A lone tyrosine, the only aromatic residue of the site, sits among helices and loops that mix hydrophobic and charged side chains. The target is a MerR family transcriptional regulator from Syntrophobacteraceae, possibly one domain of it, and the binder is a 116-residue nanobody. Every structure and binding verdict here comes from computation, not experiment.

Target sequence: MIRLRRTSRLEAYLDVYDVAAETGVHPEFIRRLVRLGLLDPVEAREDERLLFEVSAVPLVRKIIRLRRDLGLNYAGIGVVLELMERIESLEAKIRELEGDLFE

Starting nanobody: QVQLVESGGGLVRTGGSLRLSCAASGSISSGFVVKWYRQAPGLQREWIATINFFGRVNYASSVEGRFTGSRENEETVYLYLNNLEPEDTAVYYCEVVDFATDESYWGQGTQVTVSS

Modelled complex:
């Protein structure tokens, strides 16, 4: 479920329960990922409200697969996620440089 | 046990800058995440930044673009506060979360006061 919040502009954010429902996990798993820094909210005020961008859903699904399918502990998951992000960044730079050569 | 001491707070005018540090009594290298919070008088504590063990930092929208976090070494993390406003006046805390035990360690806090 997408919720609009009262801040400076209308944005589509998910709360902990929305993310948990979309990913098939208990809300406490989402809270644990936030505690461990594997998932970051847009806004958090002393557990009163955790808000996430919609992109949190595919990220949580990826974390679940890494834990279940590869048996990684949370530190190993963190390493894989950082390396995957670095690879994506480098590939984007390569495409940019190749575009400069051909365009 | 990990014990944390925040420092670097003080009085600064609007538009000023400060560097906060969070120093640990033991190593806070791999396996730890460092988080920064602040609490203004009469308000609830607010999360402001998370520094992962690779040194990548995510920020709350309220401070993004003005604050910069970094990991200096295995014992020390910094938070640079730039372009400060009176609304940034608060006690700033660091928290270290241990992946292995799920335990949190907190400092006593350091006061930041921004005058107009």
């Amino acid at each position: 479920m997408i919720r609009l919040r009262r801040t400076s502009r209308l944005e589509a954010y998910l709360d902990v329960y929305d993310v948990a429902a979309e990913t098939g996990v208990h809300p406490e798993f989402i809270r644990r990922l936030v505690r461990l820094g594997l998932l970051d909210p847009v806004e958090a005020r002393e557990d009163e409200r955790l808000l996430f961008e919609v992109s949190a859903v595919p990220l949580v699904r990826k974390i679940i697969r890494l834990r279940r399918d590869l048996g990684l502990n949370y530190a190993g998951i963190g390493v894989v996620l950082e390396l995957m992000e670095r690879i994506e960044s480098l590939e984007a730079k390569i495409r940019e440089l190749e575009g400069d050569l051909f365009e | 046990q990990v014990q944390l001491v925040e420092s670097g707070g003080g009085l600064v005018r609007t538009g000023g800058s400060l560097r906060l540090s969070c120093a640990a009594s033991g190593s806070i290298s791999s396996g730890f995440v460092v988080k920064w919070y602040r609490q203004a008088p009469g308000l609830q504590r607010e999360w402001i930044a998370t520094i992962n063990f690779f040194g990548r930092v995510n920020y709350a929208s309220s401070v993004e673009g003005r604050f910069t976090g970094s990991r200096e070494n295995e014992e020390t993390v910094y938070l640079y506060l730039n372009n400060l406003e009176p609304e940034d006046t608060a006690v700033y805390y660091c928290e270290v979360v241990d992946f292995a035990t799920d335990e949190s360690y907190w400092g006593q806090g350091t006061q930041v006061t921004v005058s107009s």

Numbering is sequential along each chain and follows no antibody scheme. All mutations are in the binder, and each variant is built on and compared with the working design, the best so far.

The entry for asparagine 58 to aspartate, in CDR2, shows predicted binding deteriorating. Asn58 hydrogen-bonds to the target's Asp40 and rests against it, while the variant has no reliable pose. The shape hardly changes, so repulsion between two carboxylates is a likely cause.

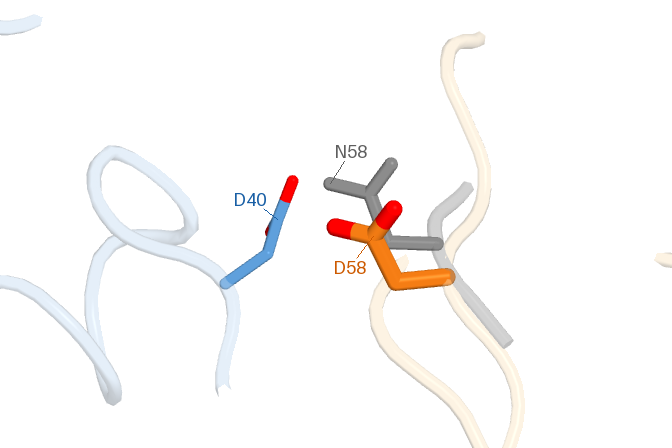
Asparagine 58 to aspartate beside target Asp40, with the old side chain gray, the new one orange and target residues blue. Dashes in these pictures mark polar contacts in a single prediction; the text follows the consensus of the predictions, so the two can differ.

The sequence containing asparagine 58 to leucine is predicted to bind more loosely. No dependable complex emerges. Leucine adds no charge, but its side chain cannot hydrogen-bond to the target's Asp40. Together, the two replacements suggest that the amide's hydrogen-bond donor is what matters.

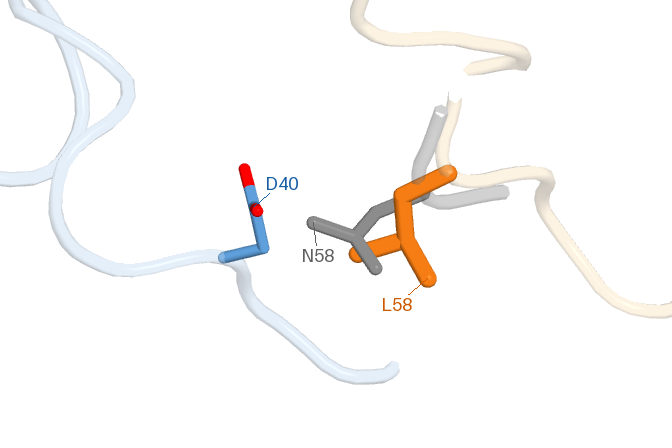
Asparagine 58 to leucine beside target Asp40.

Phenylalanine 54 to glycine in CDR2, with valine 97 to aspartate and phenylalanine 99 to glycine in CDR3, is evaluated, and the computed call is unfavorable. On the target, Val79 and Glu82 originally meet binder Phe54, Arg35 meets binder Val97, and Leu36, Tyr74 and Ala75 meet binder Phe99. The variant cannot be placed confidently. Lost nonpolar surface is a plausible cause, though no single mutation can be blamed.

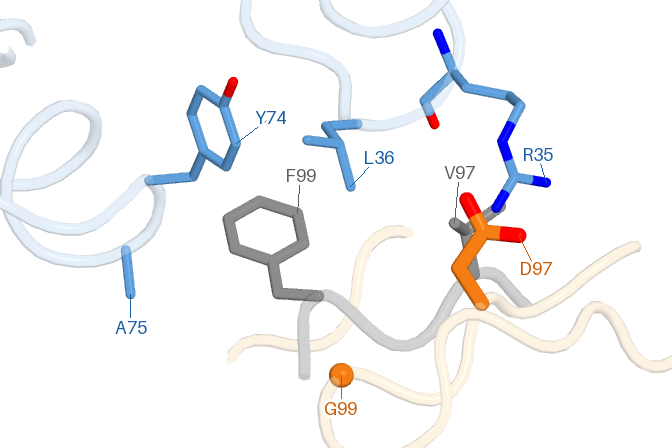
Phenylalanine 99 to glycine and valine 97 to aspartate, laid onto the earlier pose near target Arg35, Leu36, Tyr74 and Ala75.

For phenylalanine 54 to asparagine alone, predicted binding deteriorates. The ring lies against the target's Val79 and Glu82, and without it the pose is uncertain. A small polar amide probably covers the valine poorly.

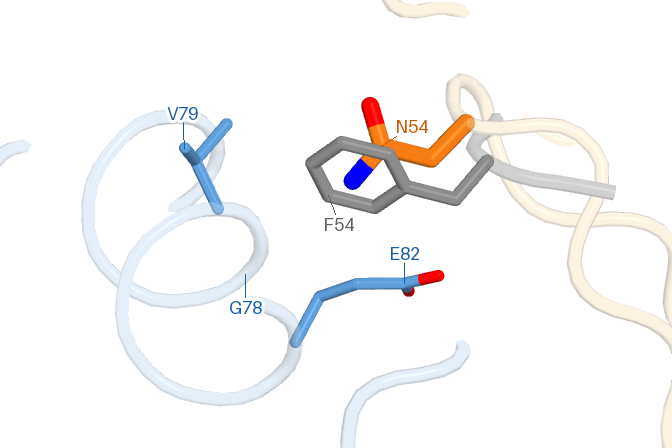
Phenylalanine 54 to asparagine near target Gly78, Val79 and Glu82.

The sequence containing valine 33 to proline and valine 34 to alanine in CDR1, plus alanine 100 to valine in CDR3, is expected to bind more loosely. Binder Val33 only grazes the target's Leu36 and Gly37, and the other two positions have no steady partner. These contacts do not explain why the variant lacks a settled pose; a change in loop shape might.

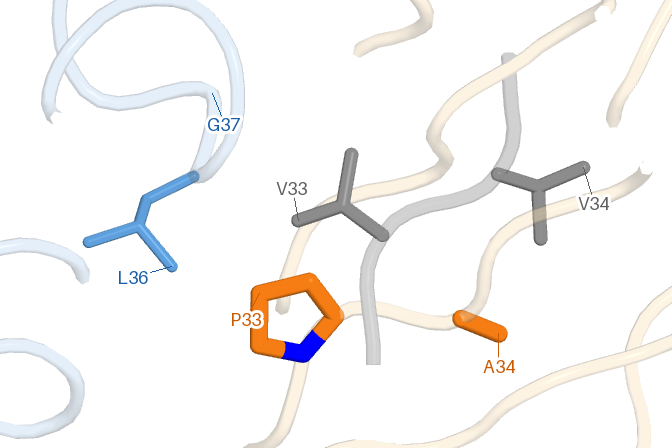
Valine 33 to proline and valine 34 to alanine near target Leu36 and Gly37.

Lysine 35 to glutamate, in CDR1, receives an unfavorable prediction. The lysine hydrogen-bonds to the backbone of the target's Val34 and Arg35 and leans on the latter. Glutamate cannot donate to backbone carbonyls, which may be why no trustworthy pose appears.

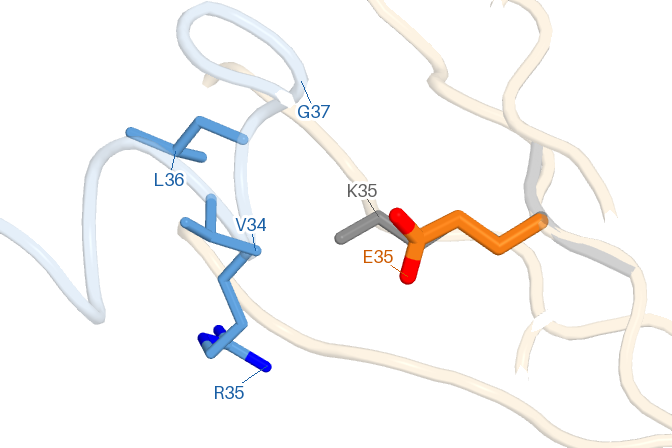
Lysine 35 to glutamate, laid onto the earlier pose near target Val34, Arg35, Leu36 and Gly37.

With glutamate 95 to proline, at the base of CDR3, modelled binding deteriorates. Glu95 only brushes the target's Arg35, so its contacts say little about the variant's uncertain placement. Proline may distort the strand that supports the loop.

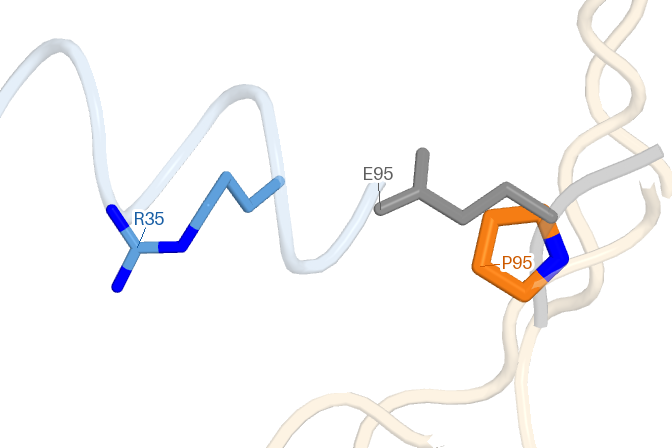
Glutamate 95 to proline near target Arg35.

The sequence containing phenylalanine 99 to leucine is predicted to bind about as tightly as before. Leucine keeps the target's Leu36 and Ala75 but loses Tyr74, while binder Val97 picks up Leu36. A smaller hydrophobic side chain seems adequate here. The starting sequence remains the working design.

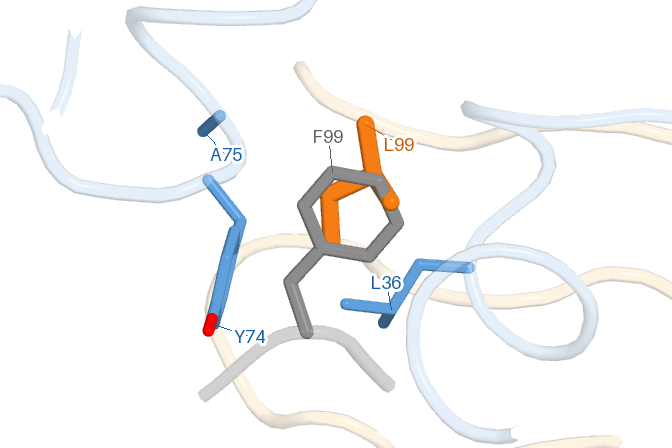
Phenylalanine 99 to leucine near target Leu36, Tyr74 and Ala75.

Valine 33 to glutamine is evaluated, and the computed call is unfavorable. Valine's glancing contact with the target's Leu36 and Gly37 gives way to an unresolved pose. A longer polar side chain may fit poorly, but such slight contacts offer no firm explanation.

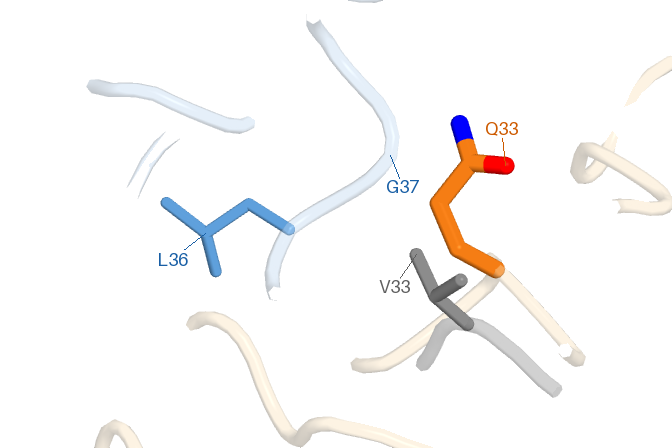
Valine 33 to glutamine near target Leu36 and Gly37.

For aspartate 102 to glutamate, in CDR3, predicted binding improves greatly. Aspartate forms salt bridges with the target's Arg32 and Arg35. Glutamate gives up the Arg35 bridge but keeps a backbone hydrogen bond there, and now lies along Arg32 as well as pairing with its charge. Framework Ser61 also gains a backbone hydrogen bond with target Val42. The extra methylene may let the nanobody seat more comfortably. This variant becomes the working design.

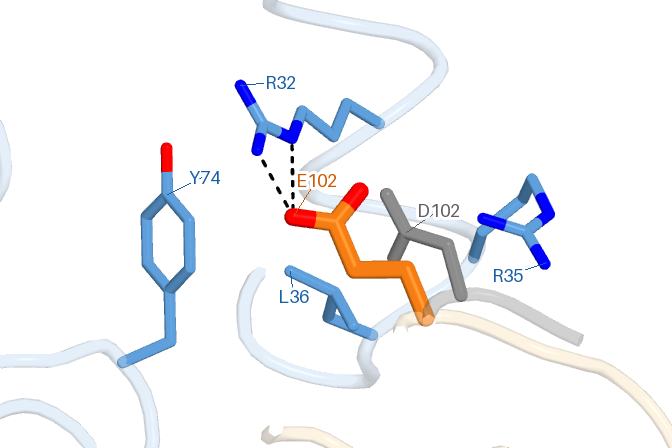
Aspartate 102 to glutamate near target Arg32, Arg35, Leu36 and Tyr74.

The sequence containing glutamate 102 to tryptophan is predicted to bind far more loosely. The target's Arg32 loses its charged partner, and no convincing pose remains. A bulky neutral ring appears to be a poor substitute for a carboxylate beside these arginines.

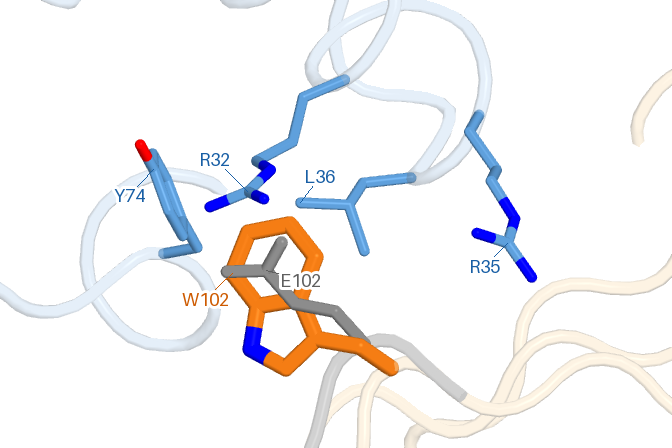
Glutamate 102 to tryptophan near target Arg32, Arg35, Leu36 and Tyr74.

Asparagine 52 to lysine, in CDR2, receives a favorable prediction. Asparagine hydrogen-bonds to the target's Glu82. Lysine rests on Glu82 and reaches on to bond with the Gly37 backbone and form a salt bridge with Asp40, so its length and charge seem to suit this acidic area. The backbones of binder Phe53 and Phe54 gain hydrogen bonds to Glu82, although binder Arg56 loses its salt bridge there. Lys52 joins Glu102 in the working design.

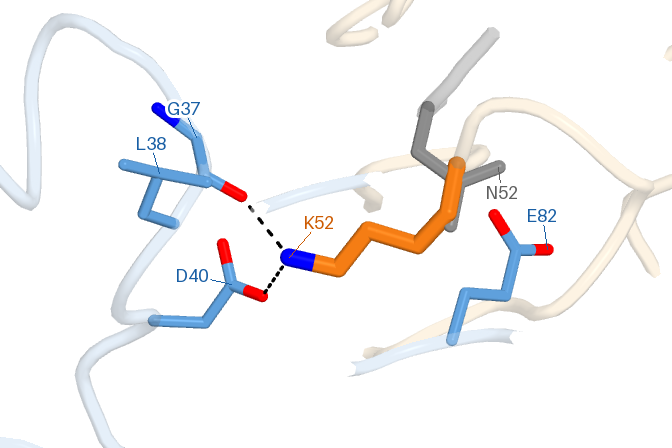
Asparagine 52 to lysine near target Gly37, Leu38, Asp40 and Glu82.

The entry for lysine 35 to aspartate, lysine 52 to methionine and phenylalanine 54 to tyrosine shows predicted binding deteriorating sharply. The mutations remove the amines that engage the target's backbone and Asp40, and add a hydroxyl to the ring that covers Val79 and Leu83. With no reliable pose, their effects cannot be separated.

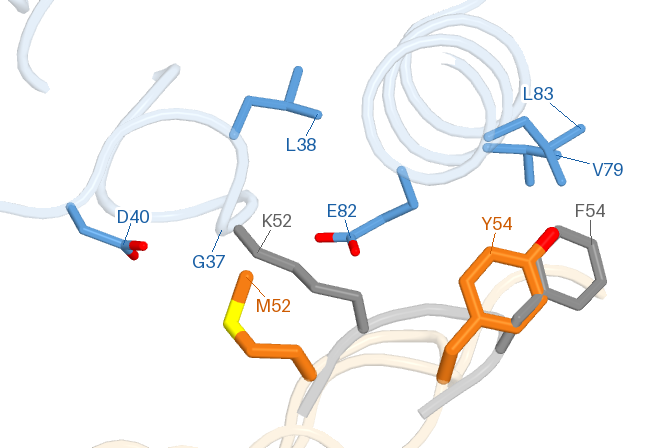
Lysine 52 to methionine and phenylalanine 54 to tyrosine near target Gly37, Asp40, Val79, Glu82 and Leu83.

The sequence containing phenylalanine 53 to aspartate, in CDR2, is expected to bind more loosely. The ring covers the target's Ala75, Gly78 and Val79, whereas aspartate retains only the backbone hydrogen bond to Glu82. A short charged group probably has little to offer this nonpolar helix face.

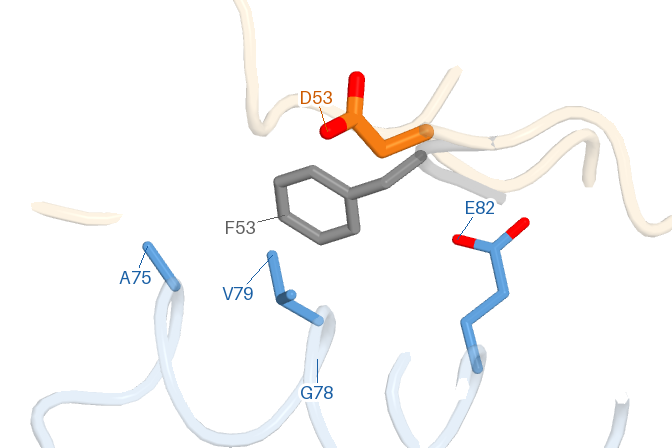
Phenylalanine 53 to aspartate near target Ala75, Gly78, Val79 and Glu82.

Phenylalanine 54 to asparagine is evaluated on the current working design, and the computed call is strongly unfavorable. Asparagine still engages the target's Glu82 but loses Val79 and Leu83. Binder Gly55 and Arg56 also lose their backbone hydrogen bonds to Glu82, suggesting that the ring both covers hydrophobic surface and positions the loop.

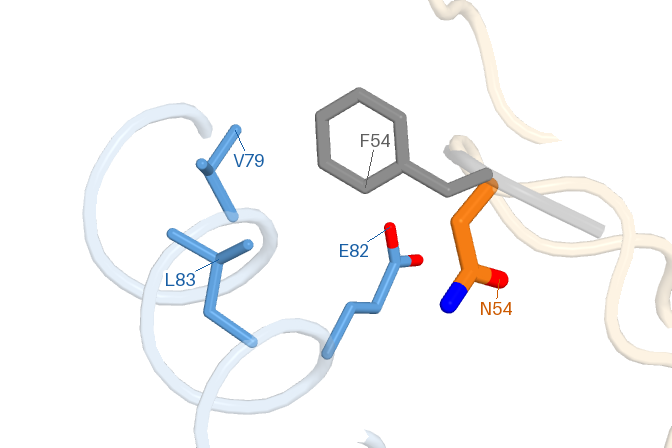
Phenylalanine 54 to asparagine near target Val79, Glu82 and Leu83.

With threonine 50 to alanine and lysine 52 to arginine in CDR2, plus glutamate 102 to glycine, modelled binding deteriorates sharply. Arginine reproduces the lysine's contacts, but alanine loses the hydrogen bond to the target's Asp40, and glycine loses the salt bridge to Arg32. Binder Phe53 also loses its packing on the target helix, and new CDR1 contacts apparently do not compensate. The lost polar links are plausible causes, though none is isolated.

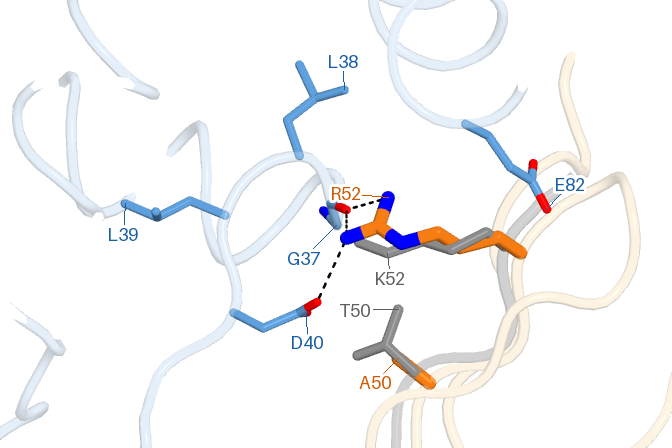
Lysine 52 to arginine and threonine 50 to alanine near target Gly37, Asp40 and Glu82.

The sequence containing lysine 35 to phenylalanine is predicted to bind more loosely. Hydrogen bonds to the backbone of the target's Val34 and Arg35 are traded for packing against Gly37, and binder Thr50 loses its hold on target Asp40. As with glutamate here, the missing donor is a likely reason.

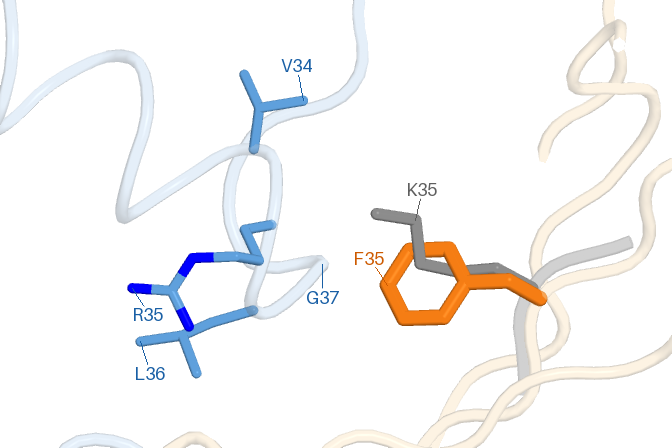
Lysine 35 to phenylalanine near target Val34, Arg35, Leu36 and Gly37.

Phenylalanine 53 to isoleucine, phenylalanine 99 to leucine and alanine 100 to glutamate together receive a favorable prediction. Ile53 keeps the target's Gly78, Val79 and Glu82 but releases Ala75, and Leu99 keeps Leu36, Tyr74 and Ala75 but releases Leu38. Glu100 only skims target Asn73 and Ala75. Elsewhere, binder Arg45 gains a salt bridge with target Glu46, and binder Val97 and Glu102 settle against Leu36 and Tyr74, respectively. The gain may reflect a better overall fit and cannot be credited to one mutation. All three enter the working design.

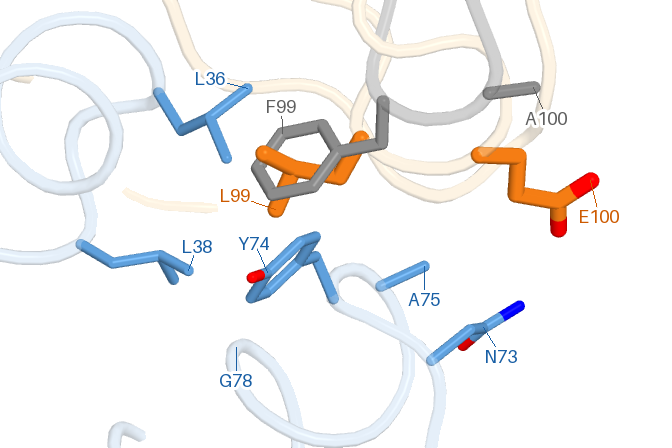
Phenylalanine 99 to leucine and alanine 100 to glutamate near target Leu36, Leu38, Asn73, Tyr74 and Ala75.

For lysine 35 to proline, phenylalanine 54 to tryptophan and glycine 55 to valine, predicted binding deteriorates sharply. Proline makes no lasting contact where lysine bonds to the target's backbone. In CDR2, tryptophan still covers target Val79 and Leu83, and both it and Val55 keep backbone hydrogen bonds to Glu82. The links from binder Arg45 to target Glu46 and from binder Thr50 to target Asp40 lose their salt bridge and hydrogen bond, respectively. Harm from removing Lys35 fits earlier variants, but the added bulk may contribute.

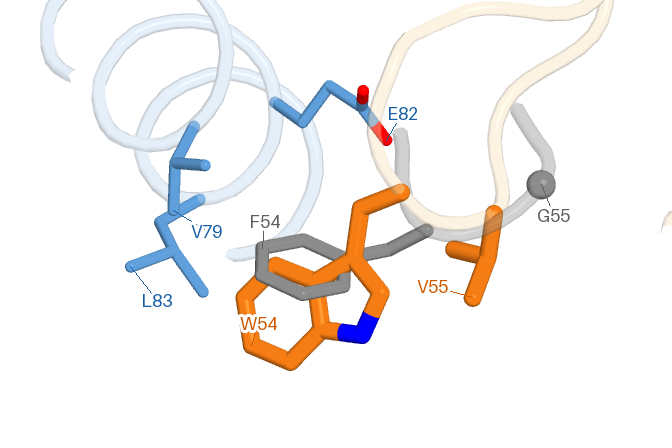
Phenylalanine 54 to tryptophan and glycine 55 to valine near target Val79, Glu82 and Leu83.

The best design overall carries asparagine 52 to lysine, phenylalanine 53 to isoleucine, phenylalanine 99 to leucine, alanine 100 to glutamate and aspartate 102 to glutamate. Its interface is modelled with confidence, and its predicted binding is far better than that of the starting nanobody.

Final sequence: QVQLVESGGGLVRTGGSLRLSCAASGSISSGFVVKWYRQAPGLQREWIATIKIFGRVNYASSVEGRFTGSRENEETVYLYLNNLEPEDTAVYYCEVVDLETEESYWGQGTQVTVSS

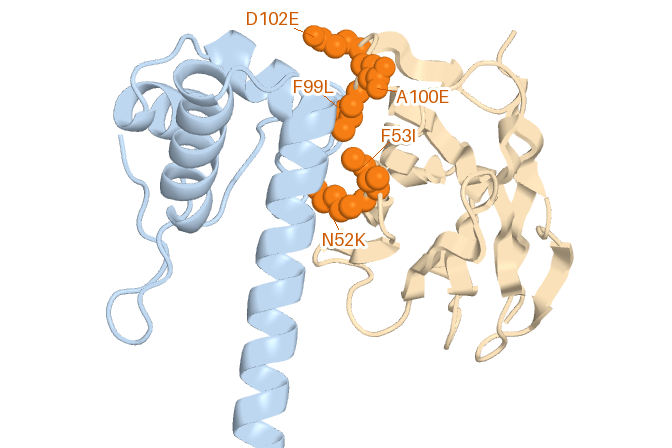
The whole final complex, with the target pale blue, the binder pale orange and side chains that differ from the start as orange spheres.

Against this target, the predictions favor a binder that combines well-placed polar groups with hydrophobic cover. The clearest gains come from glutamate at 102, paired with the target's Arg32, and lysine at 52, reaching its Asp40 and Gly37 backbone. Hydrogen-bond donors are also favored at other binder positions: Lys35 for the backbone of target Val34 and Arg35, and Asn58 and probably Thr50 for Asp40.

For the target's nonpolar surfaces, the predictions favor phenylalanine at 54 over Val79 and Leu83, with the neighboring CDR2 backbone bonding to Glu82. Positions 53 and 99 suit hydrophobic side chains that need not be aromatic. The predictions disfavor acids at 35, 53 or 58, loss of the donors at 35 or 58, a small polar residue at 54, and removal of the charge at 102. They also argue against glutamine at 33 and proline at 95, even though those positions have little contact with the target.